A leucine on a β-strand of the target lies within reach of two different loops of the starting nanobody. The target is a PknH-like extracellular domain-containing protein from Mycobacteriaceae, possibly just one domain of it.

Target sequence: MGPVESQPLGGDVQPPHCTGAWGPGYRATYDGTGFTGMAIGVLAQGQAHRIAQSVLAFPDPAAAQRIYDKLIGDWNACQNTHAVFSFQGASTEIDIKTPRPIGDINTLMLVPTTSPVPGQQCERGMALRGNVIVDVRVCSPTVGSAGYSITRAIADKVR

Starting nanobody: QVQLQESGGGLVQPGGSLRLSCAASGRSAIIFLDGWFRQAPGKGREFVASIVNIAPLTDYTDSVKGRFTISRDNAKNTMYLQMNNLKPEDTATYYCARLEMSFIGLRGYQEYHWGQGTQVTVSS

The two are predicted to dock like this:
Amino acid sequence: MGPVESQPLGGDVQPPHCTGAWGPGYRATYDGTGFTGMAIGVLAQGQAHRIAQSVLAFPDPAAAQRIYDKLIGDWNACQNTHAVFSFQGASTEIDIKTPRPIGDINTLMLVPTTSPVPGQQCERGMALRGNVIVDVRVCSPTVGSAGYSITRAIADKVR
Amino acid sequence: QVQLQESGGGLVQPGGSLRLSCAASGRSAIIFLDGWFRQAPGKGREFVASIVNIAPLTDYTDSVKGRFTISRDNAKNTMYLQMNNLKPEDTATYYCARLEMSFIGLRGYQEYHWGQGTQVTVSS
């Protein structure tokens, strides 16, 4: 069982400019960017593993590049920041770490400090392919470089 | 469609070992979770272990941690469950499963694909 999401997700991150660092597909991140298509899905097993995977299409590569550069800039501006995600009366606190590029894939580690899963860590991955942004978050106590690996696997299939 | 076929079950004494295999054929999504579930008579199907196909992310139910090891051979599209130090409470039908995203338009949802099951019996 996993959620079906064809529209940007709700919720807010404080500070607001850090919204894109928490997860893919959030309304505050992508509303107004001009994307022409979006697919988002979550694979989950138990409480420990969450794989949020998304692709966003833009009218042309220049549009996608501009938004991609903005989002990576936002990650850099939010590094080493404690943030709070709020949705429907619940909140999650997040330590945003330092972005790290690995080849043409940008990664970012997050620590959801209020998670009930001991040792939970999340790795973001983001990649640009033509007019498409690939945007991923993988959470697991043993996440390692899974955010990178999953982002690369999806990006290699996007032309 | 992906099809899954288990093998390797059998009768074993307590403390013994078995290795289950799950061979997959057909088309699959790029990213999926392979897993083992088990069902004892009169009980519900319970999660045992899982592994992501492209990253070494594994998970185990508490009662098998340290005794069972899940792995994949990506070249053979086959997943394994090495079961050591088996106990009578491990007796069950073991099912392999693949969990992947399916899409209807732009909406994604999780979809399980199941094997037929293989029997593991641990008795003295």

That leucine is Leu43, and the site spreads from its strand across neighbouring strands to a helix bearing Ile150. Numbering is sequential along each chain and follows no antibody scheme. Every structure here is predicted, and every verdict on binding comes from scoring those structures, with nothing measured.

What does L33I, in the binder's CDR1, do to the starting design?

Prediction: It binds more tightly, and I33 is carried forward. Leu33 rests against target Leu43, and isoleucine keeps that contact while also reaching Gln45. The two side chains are equally large and hydrophobic, so the gain probably comes from shape, with isoleucine branching closer to the backbone.

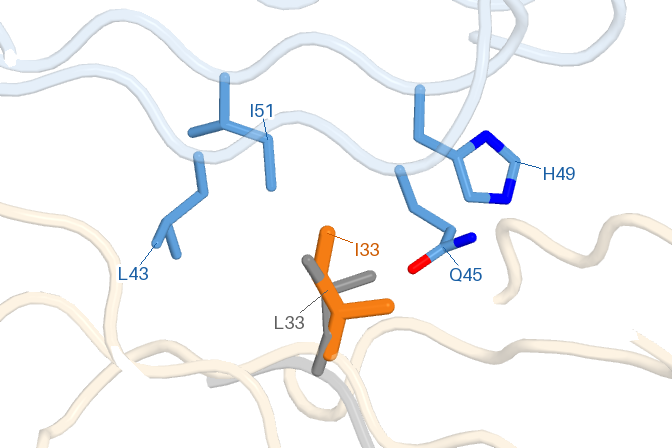
L33I beside target Leu43, Gln45, His49 and Ile51, with the old side chain gray, the new one orange and target residues blue. These views use one predicted model apiece and draw its polar contacts as dashes; only those that persist from model to model count as bonds in the text.

How does the best design so far take I31H/S50I, in CDR1 and CDR2?

Prediction: Computed binding drops sharply, and both mutations are discarded. Binder Ile31 lies against Ile150 and Ile154 of the target helix, while Ser50 only grazes Gln45 and His49. The variant has no reliable bound arrangement. A polar histidine may suit the greasy helix poorly, or isoleucine may crowd position 50, and this pair cannot tell us which.

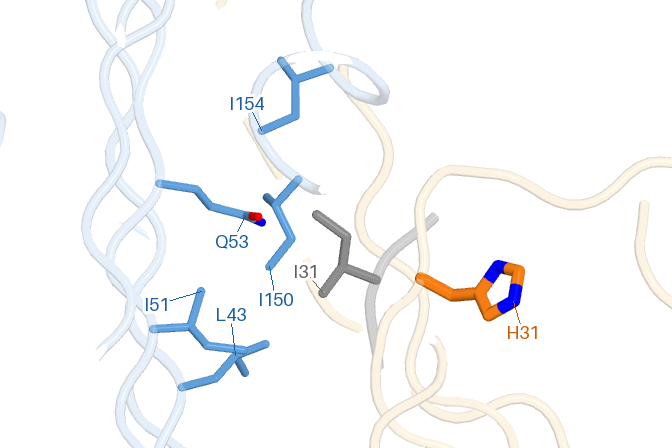
I31H with target Leu43, Ile51, Gln53, Ile150 and Ile154.

What about Q110Y, in CDR3?

Prediction: The design is far less likely to bind, so Gln110 stays. This glutamine leans on target Leu43 and hydrogen-bonds to the backbone of Ala44. With tyrosine, the model cannot place the nanobody with confidence. A large, rigid ring probably cannot reproduce the fit of a slender chain tipped with an amide.

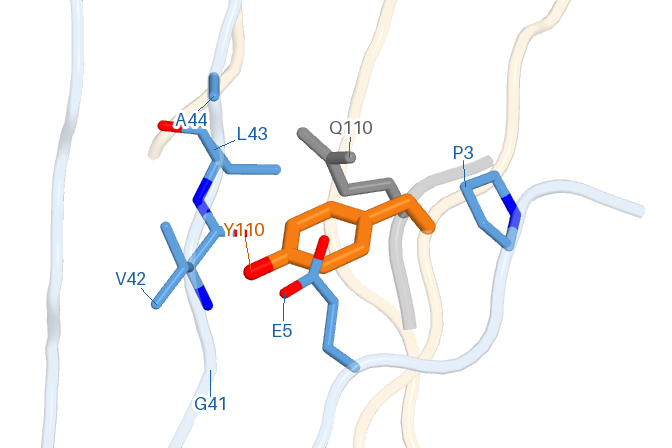
Q110Y, laid onto the earlier design's pose, with target Pro3, Glu5, Gly41, Val42, Leu43 and Ala44.

Staying in CDR3, what follows from R107G?

Prediction: The nanobody binds more weakly, and the mutation is dropped. Arg107 touches Ser6 near the target's N-terminus, whereas glycine only brushes Ile40. Binder Phe103 gains contacts with target Ala39 and Gln53, yet these do not offset the change.

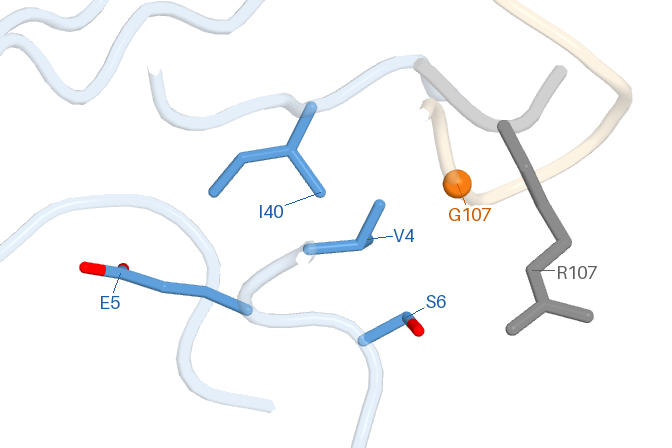
R107G with target Val4, Glu5, Ser6 and Ile40.

And if the mutation is R107S?

Prediction: Computed binding is about unchanged, and Arg107 is retained. Serine also gives up target Ser6, only skimming Glu5 and Ile40, and binder Phe103 again meets Ala39. Losing arginine's charge or its Ser6 contact therefore seems not to explain the glycine result. Extra backbone freedom at this position is a more plausible cause.

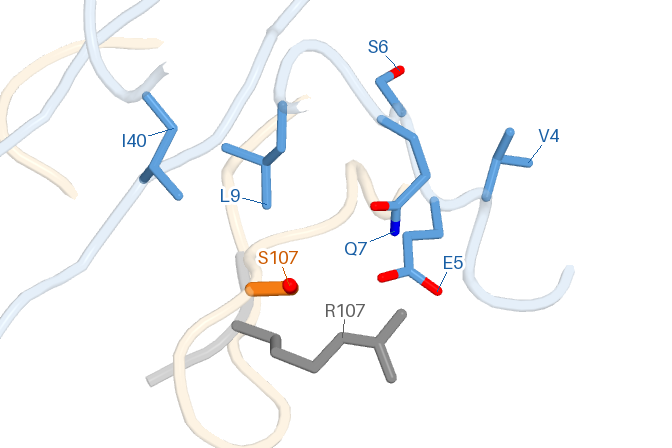
R107S with target Val4, Glu5, Ser6, Gln7, Leu9 and Ile40.

Back in CDR1, what is the effect of F32Y?

Prediction: It is about as good a binder as before, and Phe32 remains. Either ring makes only glancing contact with target Leu43, so the added hydroxyl apparently has little to gain or disturb.

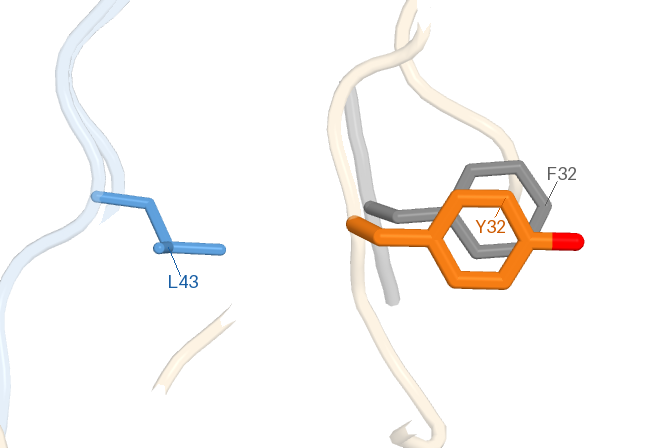
F32Y beside target Leu43.

What happens in CDR2 with L57G/T58S?

Prediction: Binding is much weaker, and neither mutation is kept. Binder Leu57 covers target Ser140, Val143 and Ala146, and both it and Thr58 make backbone hydrogen bonds to His49. No trustworthy complex emerges for the variant. Removing the leucine side chain could empty that patch and loosen the backbone, though the serine may share the blame.

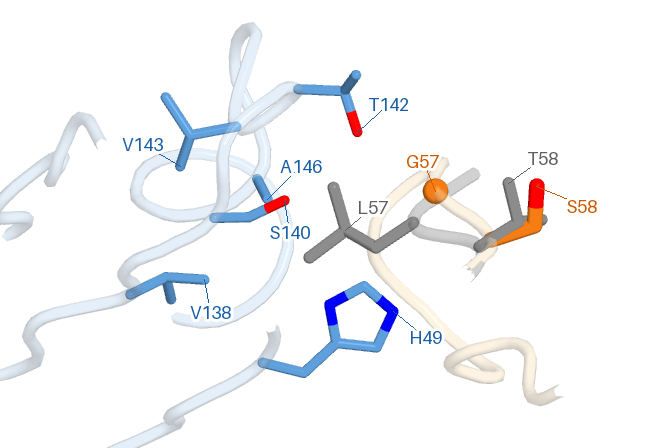
L57G/T58S, laid onto the earlier design's pose, with target His49, Val138, Ser140, Thr142, Val143 and Ala146.

How does Y109E, a new negative charge in CDR3, fare?

Prediction: Binding holds roughly level, and Tyr109 is left in place. The tyrosine rests on target Val4, while glutamate finds no lasting partner. Elsewhere, binder Phe103 meets Ala39, and Leu106 forms a backbone hydrogen bond with Ile40. Either the Val4 contact matters little or these gains balance its loss.

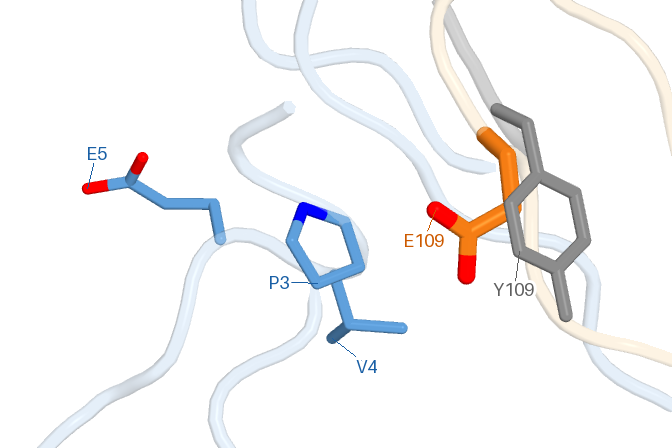
Y109E with target Pro3, Val4 and Glu5.

What comes of I31L/E100P, in CDR1 and CDR3?

Prediction: This is a far poorer binder, and both mutations are set aside. The model finds no dependable docking. Leucine preserves the hydrophobic character of Ile31, but may fit target Ile150 and Ile154 differently. Binder Glu100 hardly meets Leu43, yet proline there removes a backbone NH and could bend CDR3. Either mutation might be responsible.

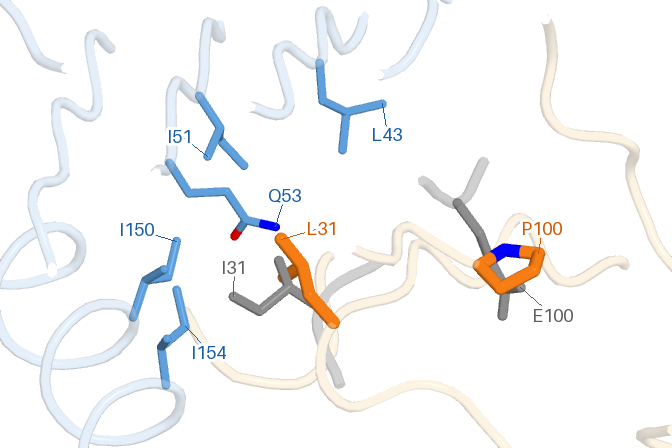
I31L with target Leu43, Ile51, Gln53, Ile150 and Ile154.

Near the end of CDR3, what does Y112H do?

Prediction: The likelihood of binding hardly moves, and the design keeps Tyr112. Its hydrogen bond to target Gln45 gives way to a faint touch from the shorter histidine. That bond seems to add little, as often happens when water can substitute for a polar partner.

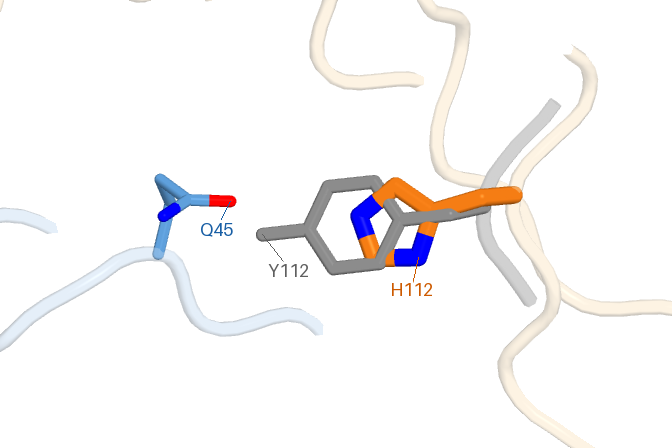
Y112H beside target Gln45.

What should we expect from L106G, also in CDR3?

Prediction: Computed binding goes up, and G106 joins I33 in the best design so far. Leu106 only skims target Met38, Ala39 and Ile40, while glycine bonds backbone to backbone with Ile40. Binder Leu99 now meets Leu43, and Phe103 meets Ala39. Shedding an underused side chain may let the loop settle along the strand. The hydrogen bond is unlikely to be the whole explanation, since it also appears with Y109E for no net gain.

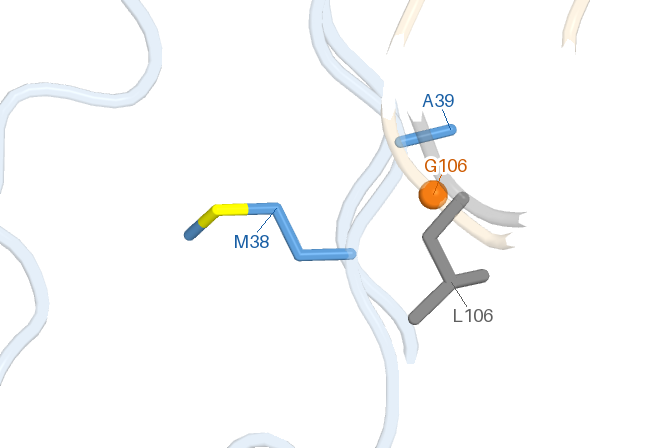
L106G with target Met38 and Ala39.

Where does L57F/Y109F, in CDR2 and CDR3, take us?

Prediction: The design binds more weakly, so neither mutation goes forward. Phe57 keeps leucine's partners and adds target His49 and Val138, while binder Ile31 gains Ile154 and Ser50 gains Gln45. However, binder Ile54 loses Ser149 and Ala153, and Ala55 loses Ala146. The bulkier ring may lever CDR2 off the helix. Position 109 has no stable target contact before or after, though an indirect effect remains possible.

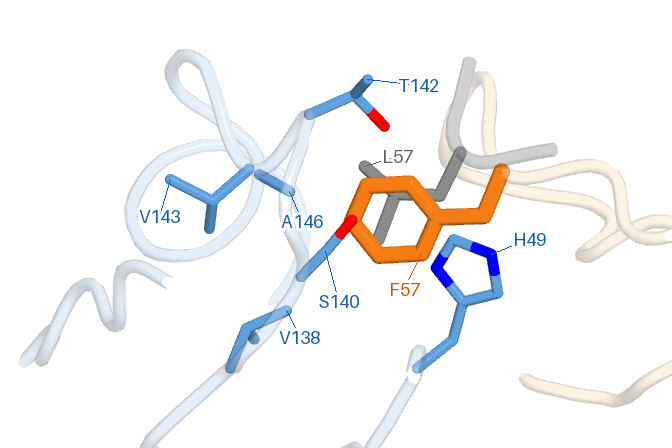
L57F with target His49, Val138, Ser140, Thr142, Val143 and Ala146.

What if CDR2 receives A55N/L57N?

Prediction: Computed binding falls steeply, and the pair is discarded. Binder Ala55 and Leu57 both sit against target Ala146, with the leucine extending to Ser140 and Val143. The variant's placement is too uncertain to read contacts from. Burying polar amides on this largely nonpolar patch is probably costly, but their separate effects are unknown.

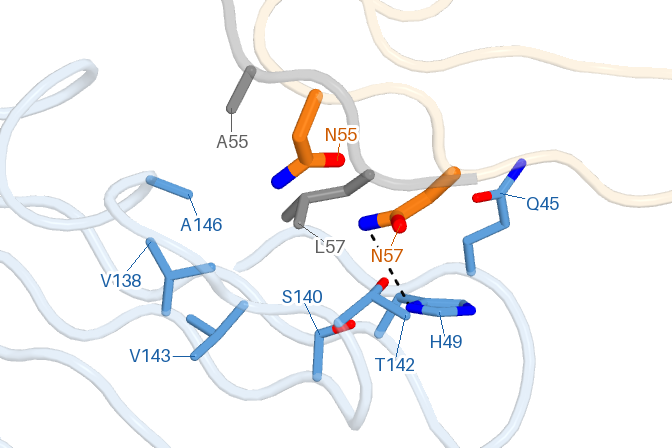
A55N/L57N with target Gln45, His49, Val138, Ser140, Thr142, Val143 and Ala146.

How about A55G/L99K, in CDR2 and CDR3?

Prediction: The nanobody binds more tightly, and both mutations enter the best design so far. Lys99 keeps leucine's contact with target Leu43 and adds a hydrogen bond to the Ala44 backbone, a natural role for a hydrocarbon stem ending in an amine. Gly55 retains only a light touch on Ala146. Binder Ile33 gains Ala44 and Ser50 gains Gln45, while Ile54 loses Ala153. The lysine's bond is an appealing explanation, but neither mutation is tested alone.

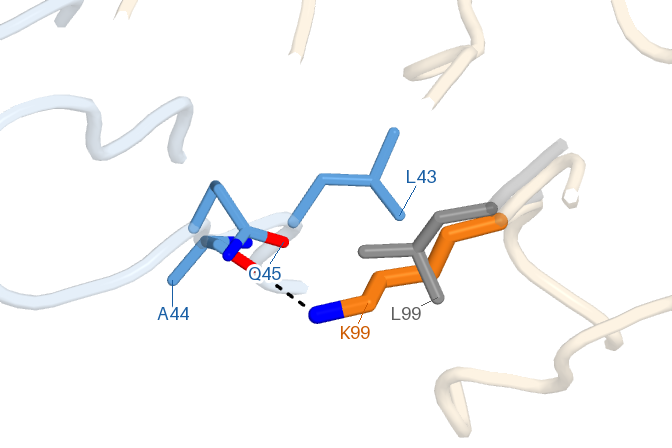
L99K with target Leu43, Ala44 and Gln45.

And what does L57F/G105F, in the same loops, produce?

Prediction: The design is much less likely to bind, and both mutations are rejected. Phe57 picks up target His49, Ile51 and Val138 but loses Val143. Binder position 105 has no persistent target contact as either residue. These contacts do not explain so large a drop, though replacing glycine may strain CDR3.

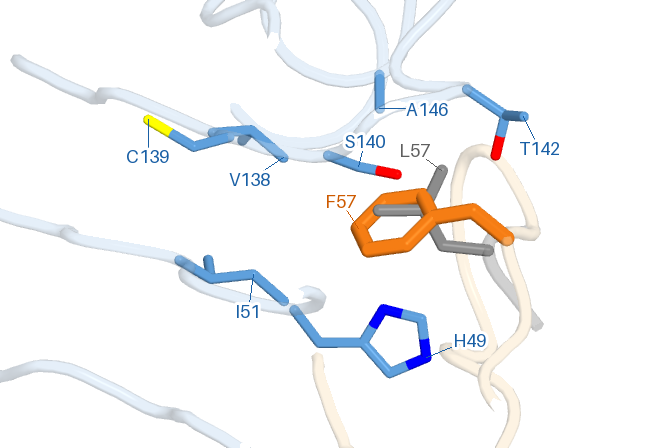
L57F with target His49, Ile51, Val138, Cys139, Ser140, Thr142 and Ala146.

The best design overall carries L33I/A55G/L99K/L106G. It is a far better predicted binder than the start, with a confidently modelled interface.

Final nanobody: QVQLQESGGGLVQPGGSLRLSCAASGRSAIIFIDGWFRQAPGKGREFVASIVNIGPLTDYTDSVKGRFTISRDNAKNTMYLQMNNLKPEDTATYYCARKEMSFIGGRGYQEYHWGQGTQVTVSS

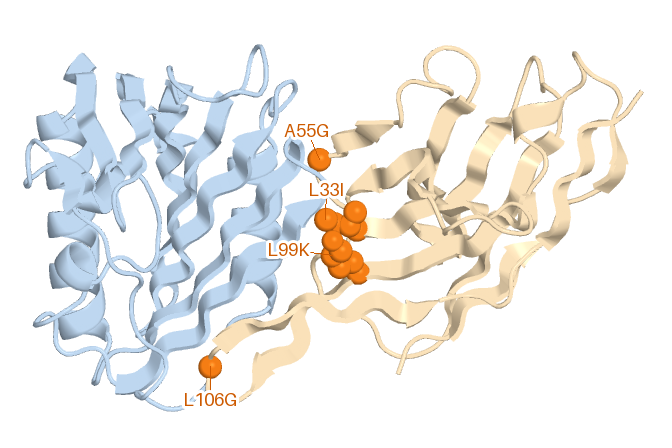
The whole final complex, with the target pale blue, the binder pale orange and side chains that differ from the start as orange spheres.

So what does this target want? The predictions favor surrounding its Leu43 with nonpolar surface, supplied by binder Ile31, Ile33 and Met101 and the stems of Lys99 and Gln110. Those long, polar-tipped residues also hydrogen-bond to the backbone of target Ala44. Farther along that strand, the models favor a close approach by CDR3, with Gly106 and Gly108 bonding to the Ile40 backbone and Phe103 resting on Ala39 and Ile40.

On the target helix, the preferred design places aliphatic side chains at binder positions 30, 31 and 54. Leu57 covers target Ser140, Val143 and Ala146, and the Thr58 backbone holds His49. Every design that replaces Ile31 or Leu57 is a poorer predicted binder, although each carries a second mutation.

The predictions argue against tyrosine at binder position 110 and glycine at 107 and, less certainly, against bulky, polar or missing side chains at 57. Positions 32, 109 and 112 tolerate the single mutations tried. Added contacts alone do not ensure better computed binding, which seems to depend more on how well the loops fit against the strand and helix.